# Nanobody variants against a *Spiroplasma* Tc1-like transposase DDE domain-containing protein

The target was the Tc1-like transposase DDE domain-containing protein from *Spiroplasma*.

Target sequence: MKDITNWEKNKTNNLKYIIAIDPAGVGQTGIIIYNVLQKKIINNITFHFNSEEEAINNIYLILNKFKNQTCSYLNKVIVIIEDYQLHKGLKITNPLSTPKFIGGLKVLCKYLFNLKYVLQSPVVKKNYLYKGNIKMTEHELDAWKHLQYFLTKGVDKNGTNKKQSTQKITN

Starting nanobody, numbered sequentially along the chain: QLQLVESGGGLVQAGGSMRLSCAASGSANVVITGWHRQAPGKQRELVAAIPPDSLSYDDSVKGRFTISRDNTKNTVYLQMNSLKVEDTAVYYCARLARDRGRYVFYWGQGTQVTVSS

The two are predicted to dock like this:
Amino acid sequence: MKDITNWEKNKTNNLKYIIAIDPAGVGQTGIIIYNVLQKKIINNITFHFNSEEEAINNIYLILNKFKNQTCSYLNKVIVIIEDYQLHKGLKITNPLSTPKFIGGLKVLCKYLFNLKYVLQSPVVKKNYLYKGNIKMTEHELDAWKHLQYFLTKGVDKNGTNKKQSTQKITN
Amino acid sequence: QLQLVESGGGLVQAGGSMRLSCAASGSANVVITGWHRQAPGKQRELVAAIPPDSLSYDDSVKGRFTISRDNTKNTVYLQMNSLKVEDTAVYYCARLARDRGRYVFYWGQGTQVTVSS
């Protein structure tokens, strides 16, 4: 029991903030900004984007505002991004906008901000239910579920440890 | 392929001003243009960036530094005012561009800015 608590503390021991993103290149993007020490959501944001270029611009603005107003030590911050999963069966007029946005997010984090990031499969969301008092859109709730998975690192109520690939974490 | 050429660096007294230029040649769908700097013994850090549409340019640049663009010359500028000794660094122009279906980050060679007391 102490080992699980120490593992969670060691996992986030040097982090001050976590930014979780549920991306959509065209559509609604959800964002959660979390203070690790206070264990508190400090921002929950939904944006509608009409293109992946608009989405990248607005994420830049959010990250730059965060750097300037919340935490300039970006090496103490990690960004969680929901990875893209192609859903078959539906005709979509712009099916590549979300993967293009995710590609841009990875480059933006790594090269423009020198921010660490992790990609997480959409399937990790199945095990989390929000019971708090903050009003959230479904997209903010999806980002929050990714935050919960990261904080618990695959220890869910099913007792299954799922290793998520972190091979794209670069610094 | 995109090529970036910085100019405008040099020696300046503290309190002074300096304008850096980044001219681009070649062809790519530019998403963001930015300036980074690297002081001796430190990691390279973002100083300012400007998105391709004009709507977003200002929130990335505040206080003493202003980023701006001249689309007719394919050039981005960094105006640095009230310079301090700690602003001494090599300043690099960078552009995030979409090239052949992927995002690519292009760097200039860098220009030295030295602020003397």

All structures and outcomes described here were computed, and none rests on a binding measurement.

## 1. F105V

The CDR3 mutation F105V was expected to enhance affinity over the starting design. The start had no reliably modelled binding mode, whereas the variant placed V105 against target Y111 and L112. Valine is hydrophobic but smaller than phenylalanine, and may have fitted this patch more easily. The variant became the incumbent.

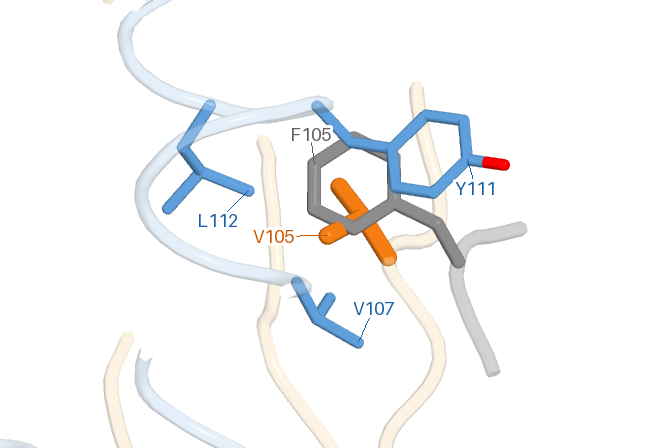
F105V beside target V107, Y111 and L112, with the old side chain in gray, the new one in orange and target residues in blue. Only one of the repeated predictions is pictured each time, with dashes for its possible hydrogen bonds; some don't hold up in repeat predictions, and the text doesn't count them.

## 2. G34I and V105W

With G34I in CDR1 and V105W in CDR3, the nanobody was predicted to bind much more weakly. In the incumbent, G34 grazed target Y60 and V105 lay against target Y111 and L112. The variant could not be placed with confidence. Both mutations added bulk, so either might have crowded the interface, and neither was kept.

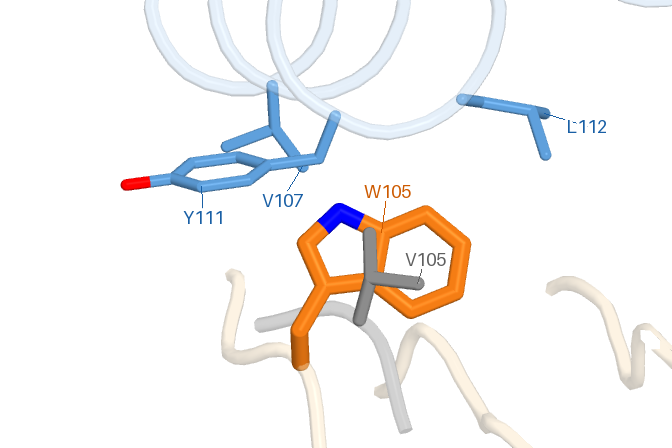
V105W with target V107, Y111 and L112.

## 3. I32R and P52E

Combining I32R in CDR1 with P52E in CDR2 was expected to reduce affinity. Binder I32 had rested on target N57 and Y60, and P52 on the same asparagine, but the variant had no dependable pose. New charges may have been poorly accommodated against these neutral residues, although the two effects were not separated. The incumbent stood.

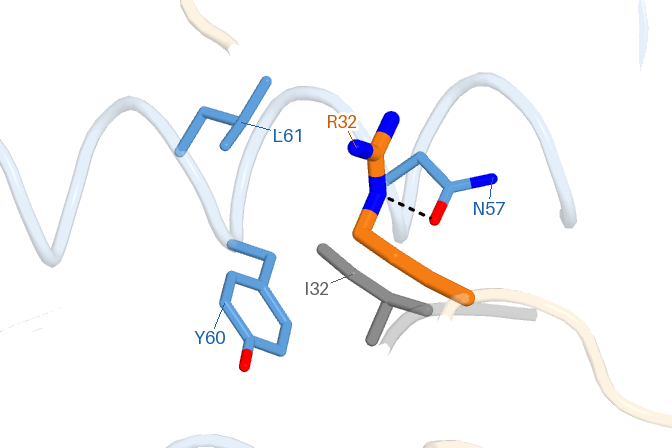
I32R with target N57, Y60 and L61.

## 4. G34M

The CDR1 variant G34M was expected to be a weaker binder and was set aside. The glancing contact between binder G34 and target Y60 gave way to an uncertain binding mode. Glycine has no side chain, and this single mutation suggested that there was little room for a large one.

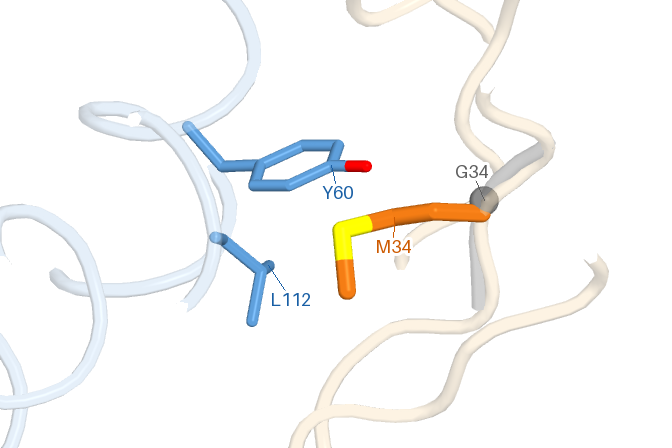
G34M laid onto the incumbent's pose, near target Y60 and L112.

## 5. P51D and R98Q

Together, P51D in CDR2 and R98Q in CDR3 were expected to hurt binding. Binder P51 had packed against target N57, and R98 against the similarly charged target K100. Glutamine removed that potential repulsion, yet no convincing complex emerged. Losing the proline ring, adding an acid or giving up the arginine's packing could each have been responsible. Both mutations were dropped.

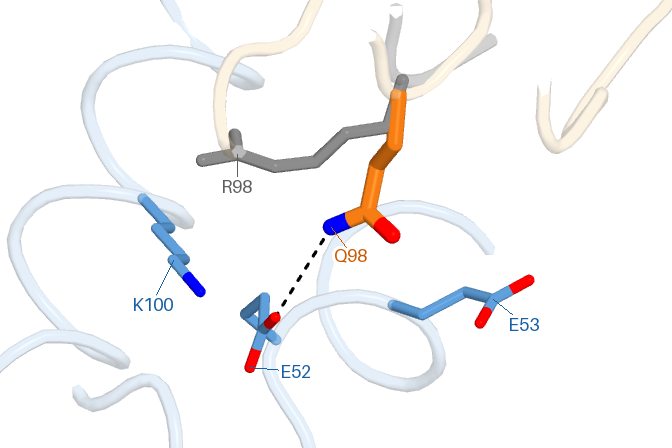
R98Q with target E52, E53 and K100.

## 6. L96W

L96W in CDR3 was expected to reduce affinity sharply. Binder L96 had made a hydrophobic contact with target V107, and with tryptophan the nanobody had no well-defined placement. Since tryptophan is also largely nonpolar, its size or shape was the likelier problem. Leucine was retained.

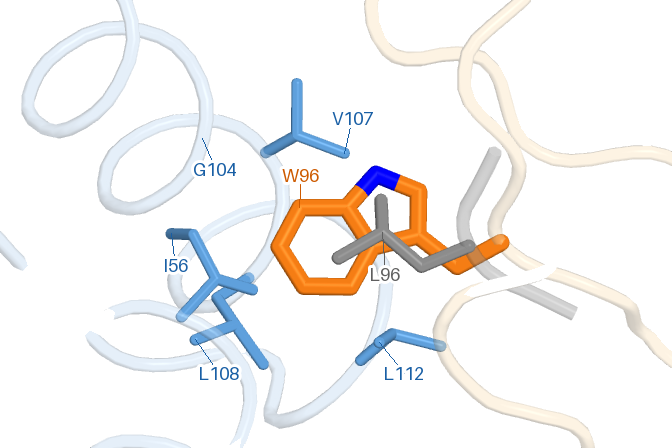
L96W among target I56, G104, V107, L108 and L112.

## 7. L96K and V105L

The CDR3 double mutant carrying L96K and V105L was expected to be a far weaker binder. The incumbent set L96 against target V107 and V105 against target Y111 and L112, while the variant's contacts could not be assigned reliably. A lysine charge would plausibly be costly on this nonpolar surface, but the larger residue at binder position 105 may also have contributed. The incumbent was unchanged.

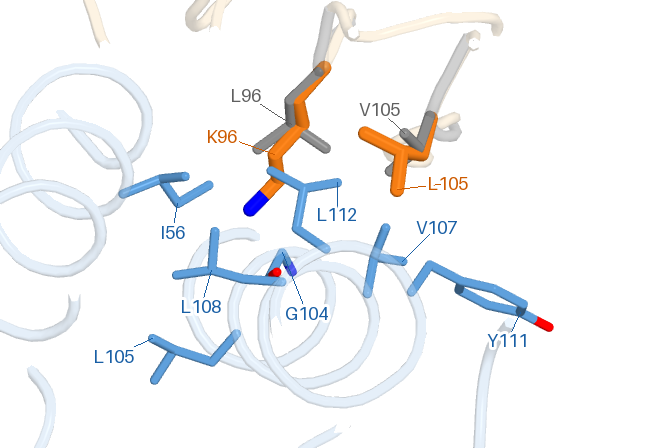
L96K and V105L laid onto the incumbent's pose, with the target's I56, G104, L105, V107, L108, Y111 and L112.

## 8. I32W

With I32W in CDR1, the nanobody was predicted to bind more weakly. Isoleucine had fitted against target N57 and Y60, whereas tryptophan left the pose unresolved. The site appeared to suit a compact aliphatic side chain better than a broad ring system, and I32 stayed.

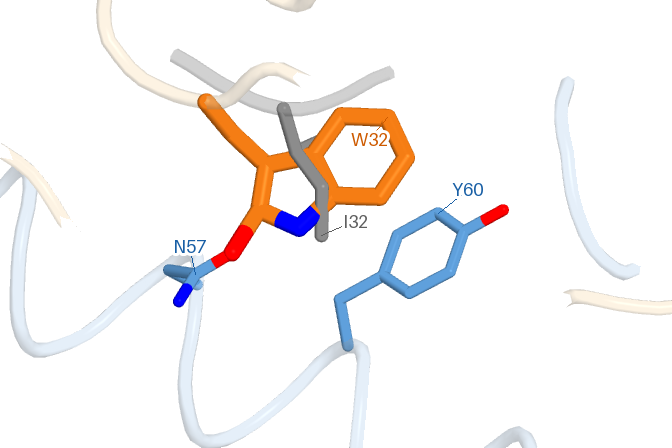
I32W beside target N57 and Y60.

## 9. P52Q and Y103W

With P52Q in CDR2 and Y103W in CDR3, the nanobody was predicted to bind more tightly. Binder Y103 had packed against target I56, K100, G104 and V107. Tryptophan still covered I56, G104 and V107, extended to target E52, E53 and G103, and hydrogen-bonded to the backbone of K100. Binder Q52 only brushed target N57, on which proline had rested.

Glycines leave a helix surface open to a flat ring, which may have suited the indole, but this trial isolated neither mutation. Both passed into the new incumbent alongside V105.

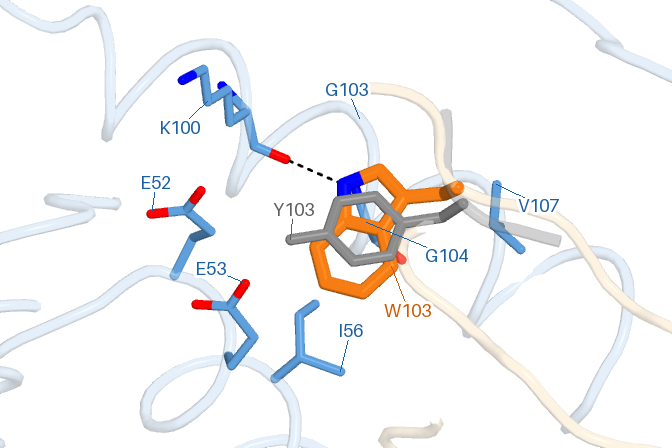
Y103W with target E52, E53, I56, K100, G103, G104 and V107.

## 10. L96R

The CDR3 mutation L96R was expected to hurt binding severely and was not adopted. In the incumbent, L96 touched target V107 and L112, while the arginine variant yielded no trustworthy pose. Taken with the tryptophan and lysine variants, this pointed to a need for a nonpolar side chain of moderate size.

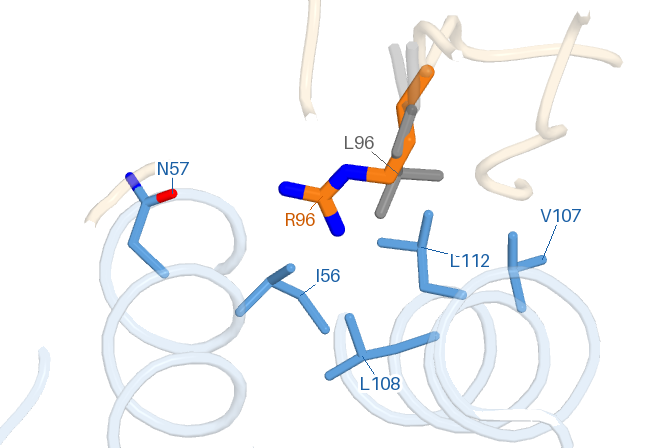
L96R laid onto the incumbent's pose, with target I56, N57, V107, L108 and L112.

## 11. Q52G

Q52G in CDR2 was expected to enhance affinity greatly. Where glutamine had scarcely reached target N57, glycine formed a backbone hydrogen bond to it. Elsewhere, binder R44 gained a backbone hydrogen bond with target N114, and binder S54 and S56 settled against target L61 and Y60, respectively. Binder Y57 lost its packing with target L61, L96 its packing with target V107, and D59 its hydrogen bond to target N64.

Glycine's small size and backbone freedom may have let the loop sit differently and shifted the wider interface. This variant became the incumbent.

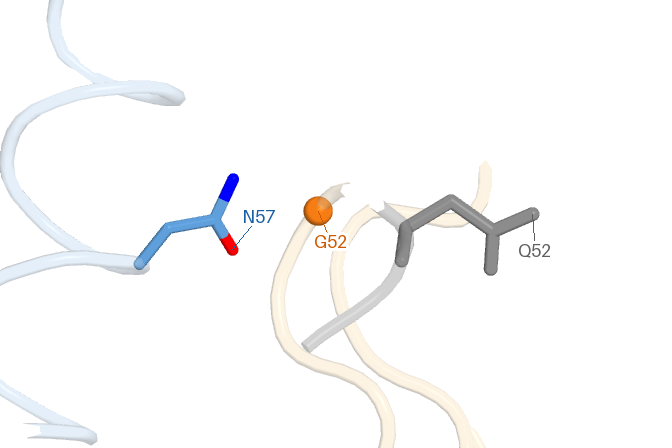
Q52G beside target N57.

## 12. V31I and W103Y

Pairing V31I in CDR1 with W103Y in CDR3 left predicted affinity about the same. Binder residue 31 remained against target E53. Tyrosine packed against target E52, I56, K100 and G104, but lacked tryptophan's hydrogen bond and its reach to target E53, G103 and V107. Binder R98 lost a salt bridge with target E52, while N29 gained a hydrogen bond to target E53 and L96 regained target V107. These changes may have offset each other. The incumbent was kept.

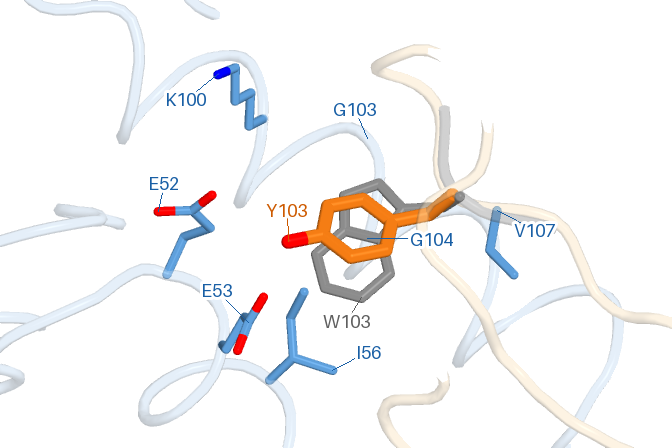
W103Y with target E52, E53, I56, K100, G103, G104 and V107.

## 13. V31L and P51Q

The variant with V31L in CDR1 and P51Q in CDR2 was predicted to bind far more weakly. Leucine preserved the contact with target E53, and glutamine kept proline's contacts with target N57 and Y60 but not L61. Backbone hydrogen bonds from binder G52 to target N57 and from Y57 to target N64 disappeared, as did the packing of S56 on target Y60.

The losses clustered in CDR2, suggesting that proline had supported the loop's shape, though a role for V31L could not be excluded. Neither mutation was carried forward.

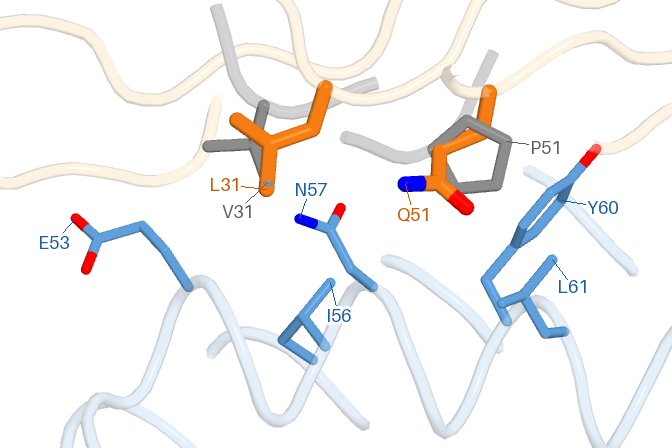
P51Q and V31L with target E53, I56, N57, Y60 and L61.

## 14. I32Y

I32Y in CDR1 was expected to reduce affinity substantially. Like isoleucine, tyrosine packed against target Y60, and it also hydrogen-bonded to that residue and reached target L112. Binder V31 gained a backbone hydrogen bond to target N57, and L46 met target Y60. However, binder S56 parted from target Y60, L96 parted from target L112, and R98 lost its salt bridge with target E52.

The larger ring may have made its contacts at the expense of its neighbours' fit. The incumbent kept I32.

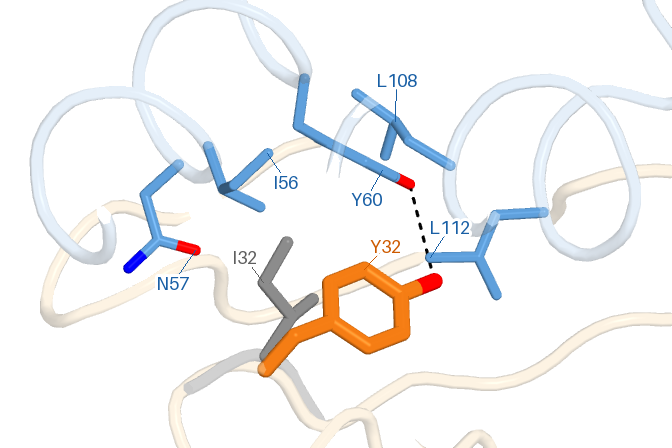
I32Y among target I56, N57, Y60, L108 and L112.

## 15. V31I

On its own, V31I in CDR1 was expected neither to help nor to hurt appreciably. Both side chains lay against target E53, and valine was retained. By comparison, trial 12 implied that tyrosine and tryptophan at binder position 103 were roughly interchangeable in this background.

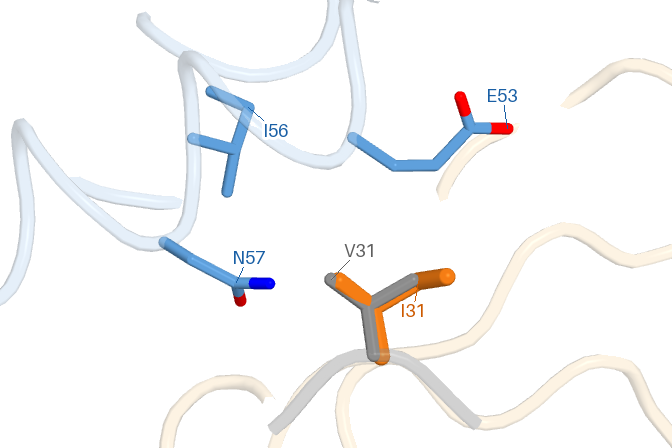
V31I with target E53, I56 and N57.

## 16. D58S

The CDR2 variant D58S was predicted to bind about as tightly as the incumbent. Aspartate's salt bridge with target K67 was replaced by marginal contacts with target N64, K67 and N68, while binder L46 gained packing against target Y60. The bridge may have contributed little, as is common for charge pairs exposed to water, or the new packing may have compensated. D58 remained.

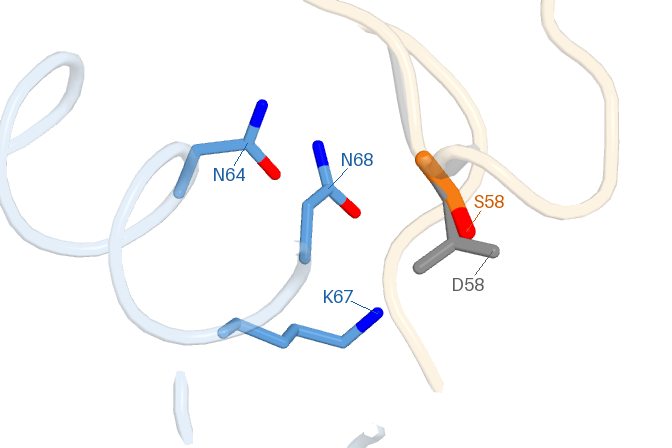
D58S with target N64, K67 and N68.

## 17. G52R and Y57D

Introducing G52R and Y57D into CDR2 was expected to give a much weaker binder. Arginine only skimmed target E53 and N57, without glycine's backbone hydrogen bond. Binder Y57 had made backbone hydrogen bonds with target N64 and N68, whereas aspartate held no persistent contact. Binder R44, S54 and S56 lost their respective contacts with target N114, L61 and Y60, although L46 gained packing on target Y60 and a backbone hydrogen bond to target K67.

Either mutation could have unseated the loop, and the incumbent stood.

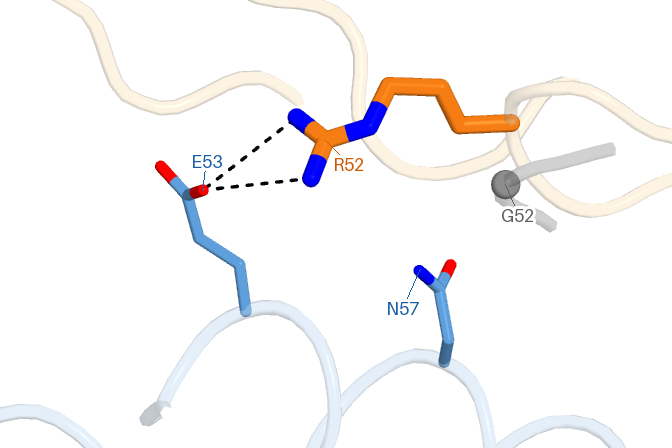
G52R beside target E53 and N57.

## Final design

The best design overall was the incumbent from trial 11, which differed from the start by P52G, Y103W and F105V and was predicted to bind far more tightly.

Final sequence: QLQLVESGGGLVQAGGSMRLSCAASGSANVVITGWHRQAPGKQRELVAAIPGDSLSYDDSVKGRFTISRDNTKNTVYLQMNSLKVEDTAVYYCARLARDRGRWVVYWGQGTQVTVSS

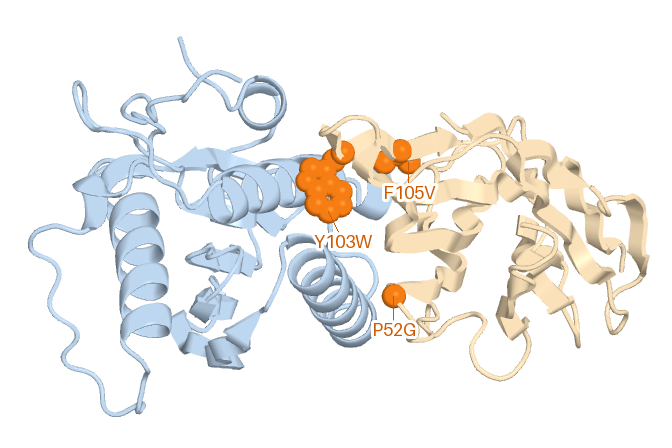
The final complex, with the target in pale blue, the binder in pale orange and side chains that differ from the start as orange spheres.

## What the predictions favored

The confidently modelled final interface covered a mostly helical target surface. Binder L96 and V105, with framework H36 and W107, gathered around target L112. The predictions favored leucine at 96 and a small hydrophobic residue at 105. An aromatic ring at binder position 103, either tryptophan or tyrosine, suited the surface around target I56 and G104.

Along target N57, Y60 and L61, the favored binder residues were a compact aliphatic I32, a rigid P51 and a glycine at 52, though P51 was only ever changed alongside another mutation. Binder S56, Y57 and D59 extended the interface through hydrogen bonds to target N64 or N68. Position 31 of the binder accepted valine or isoleucine, and the D58 salt bridge was dispensable.

The predictions argued against large aromatic or positively charged side chains at binder positions 32 and 96, added bulk at 34 and phenylalanine at 105. Charged residues at 51, 52 and 57 were also associated with weaker predicted binding, but only in double mutants.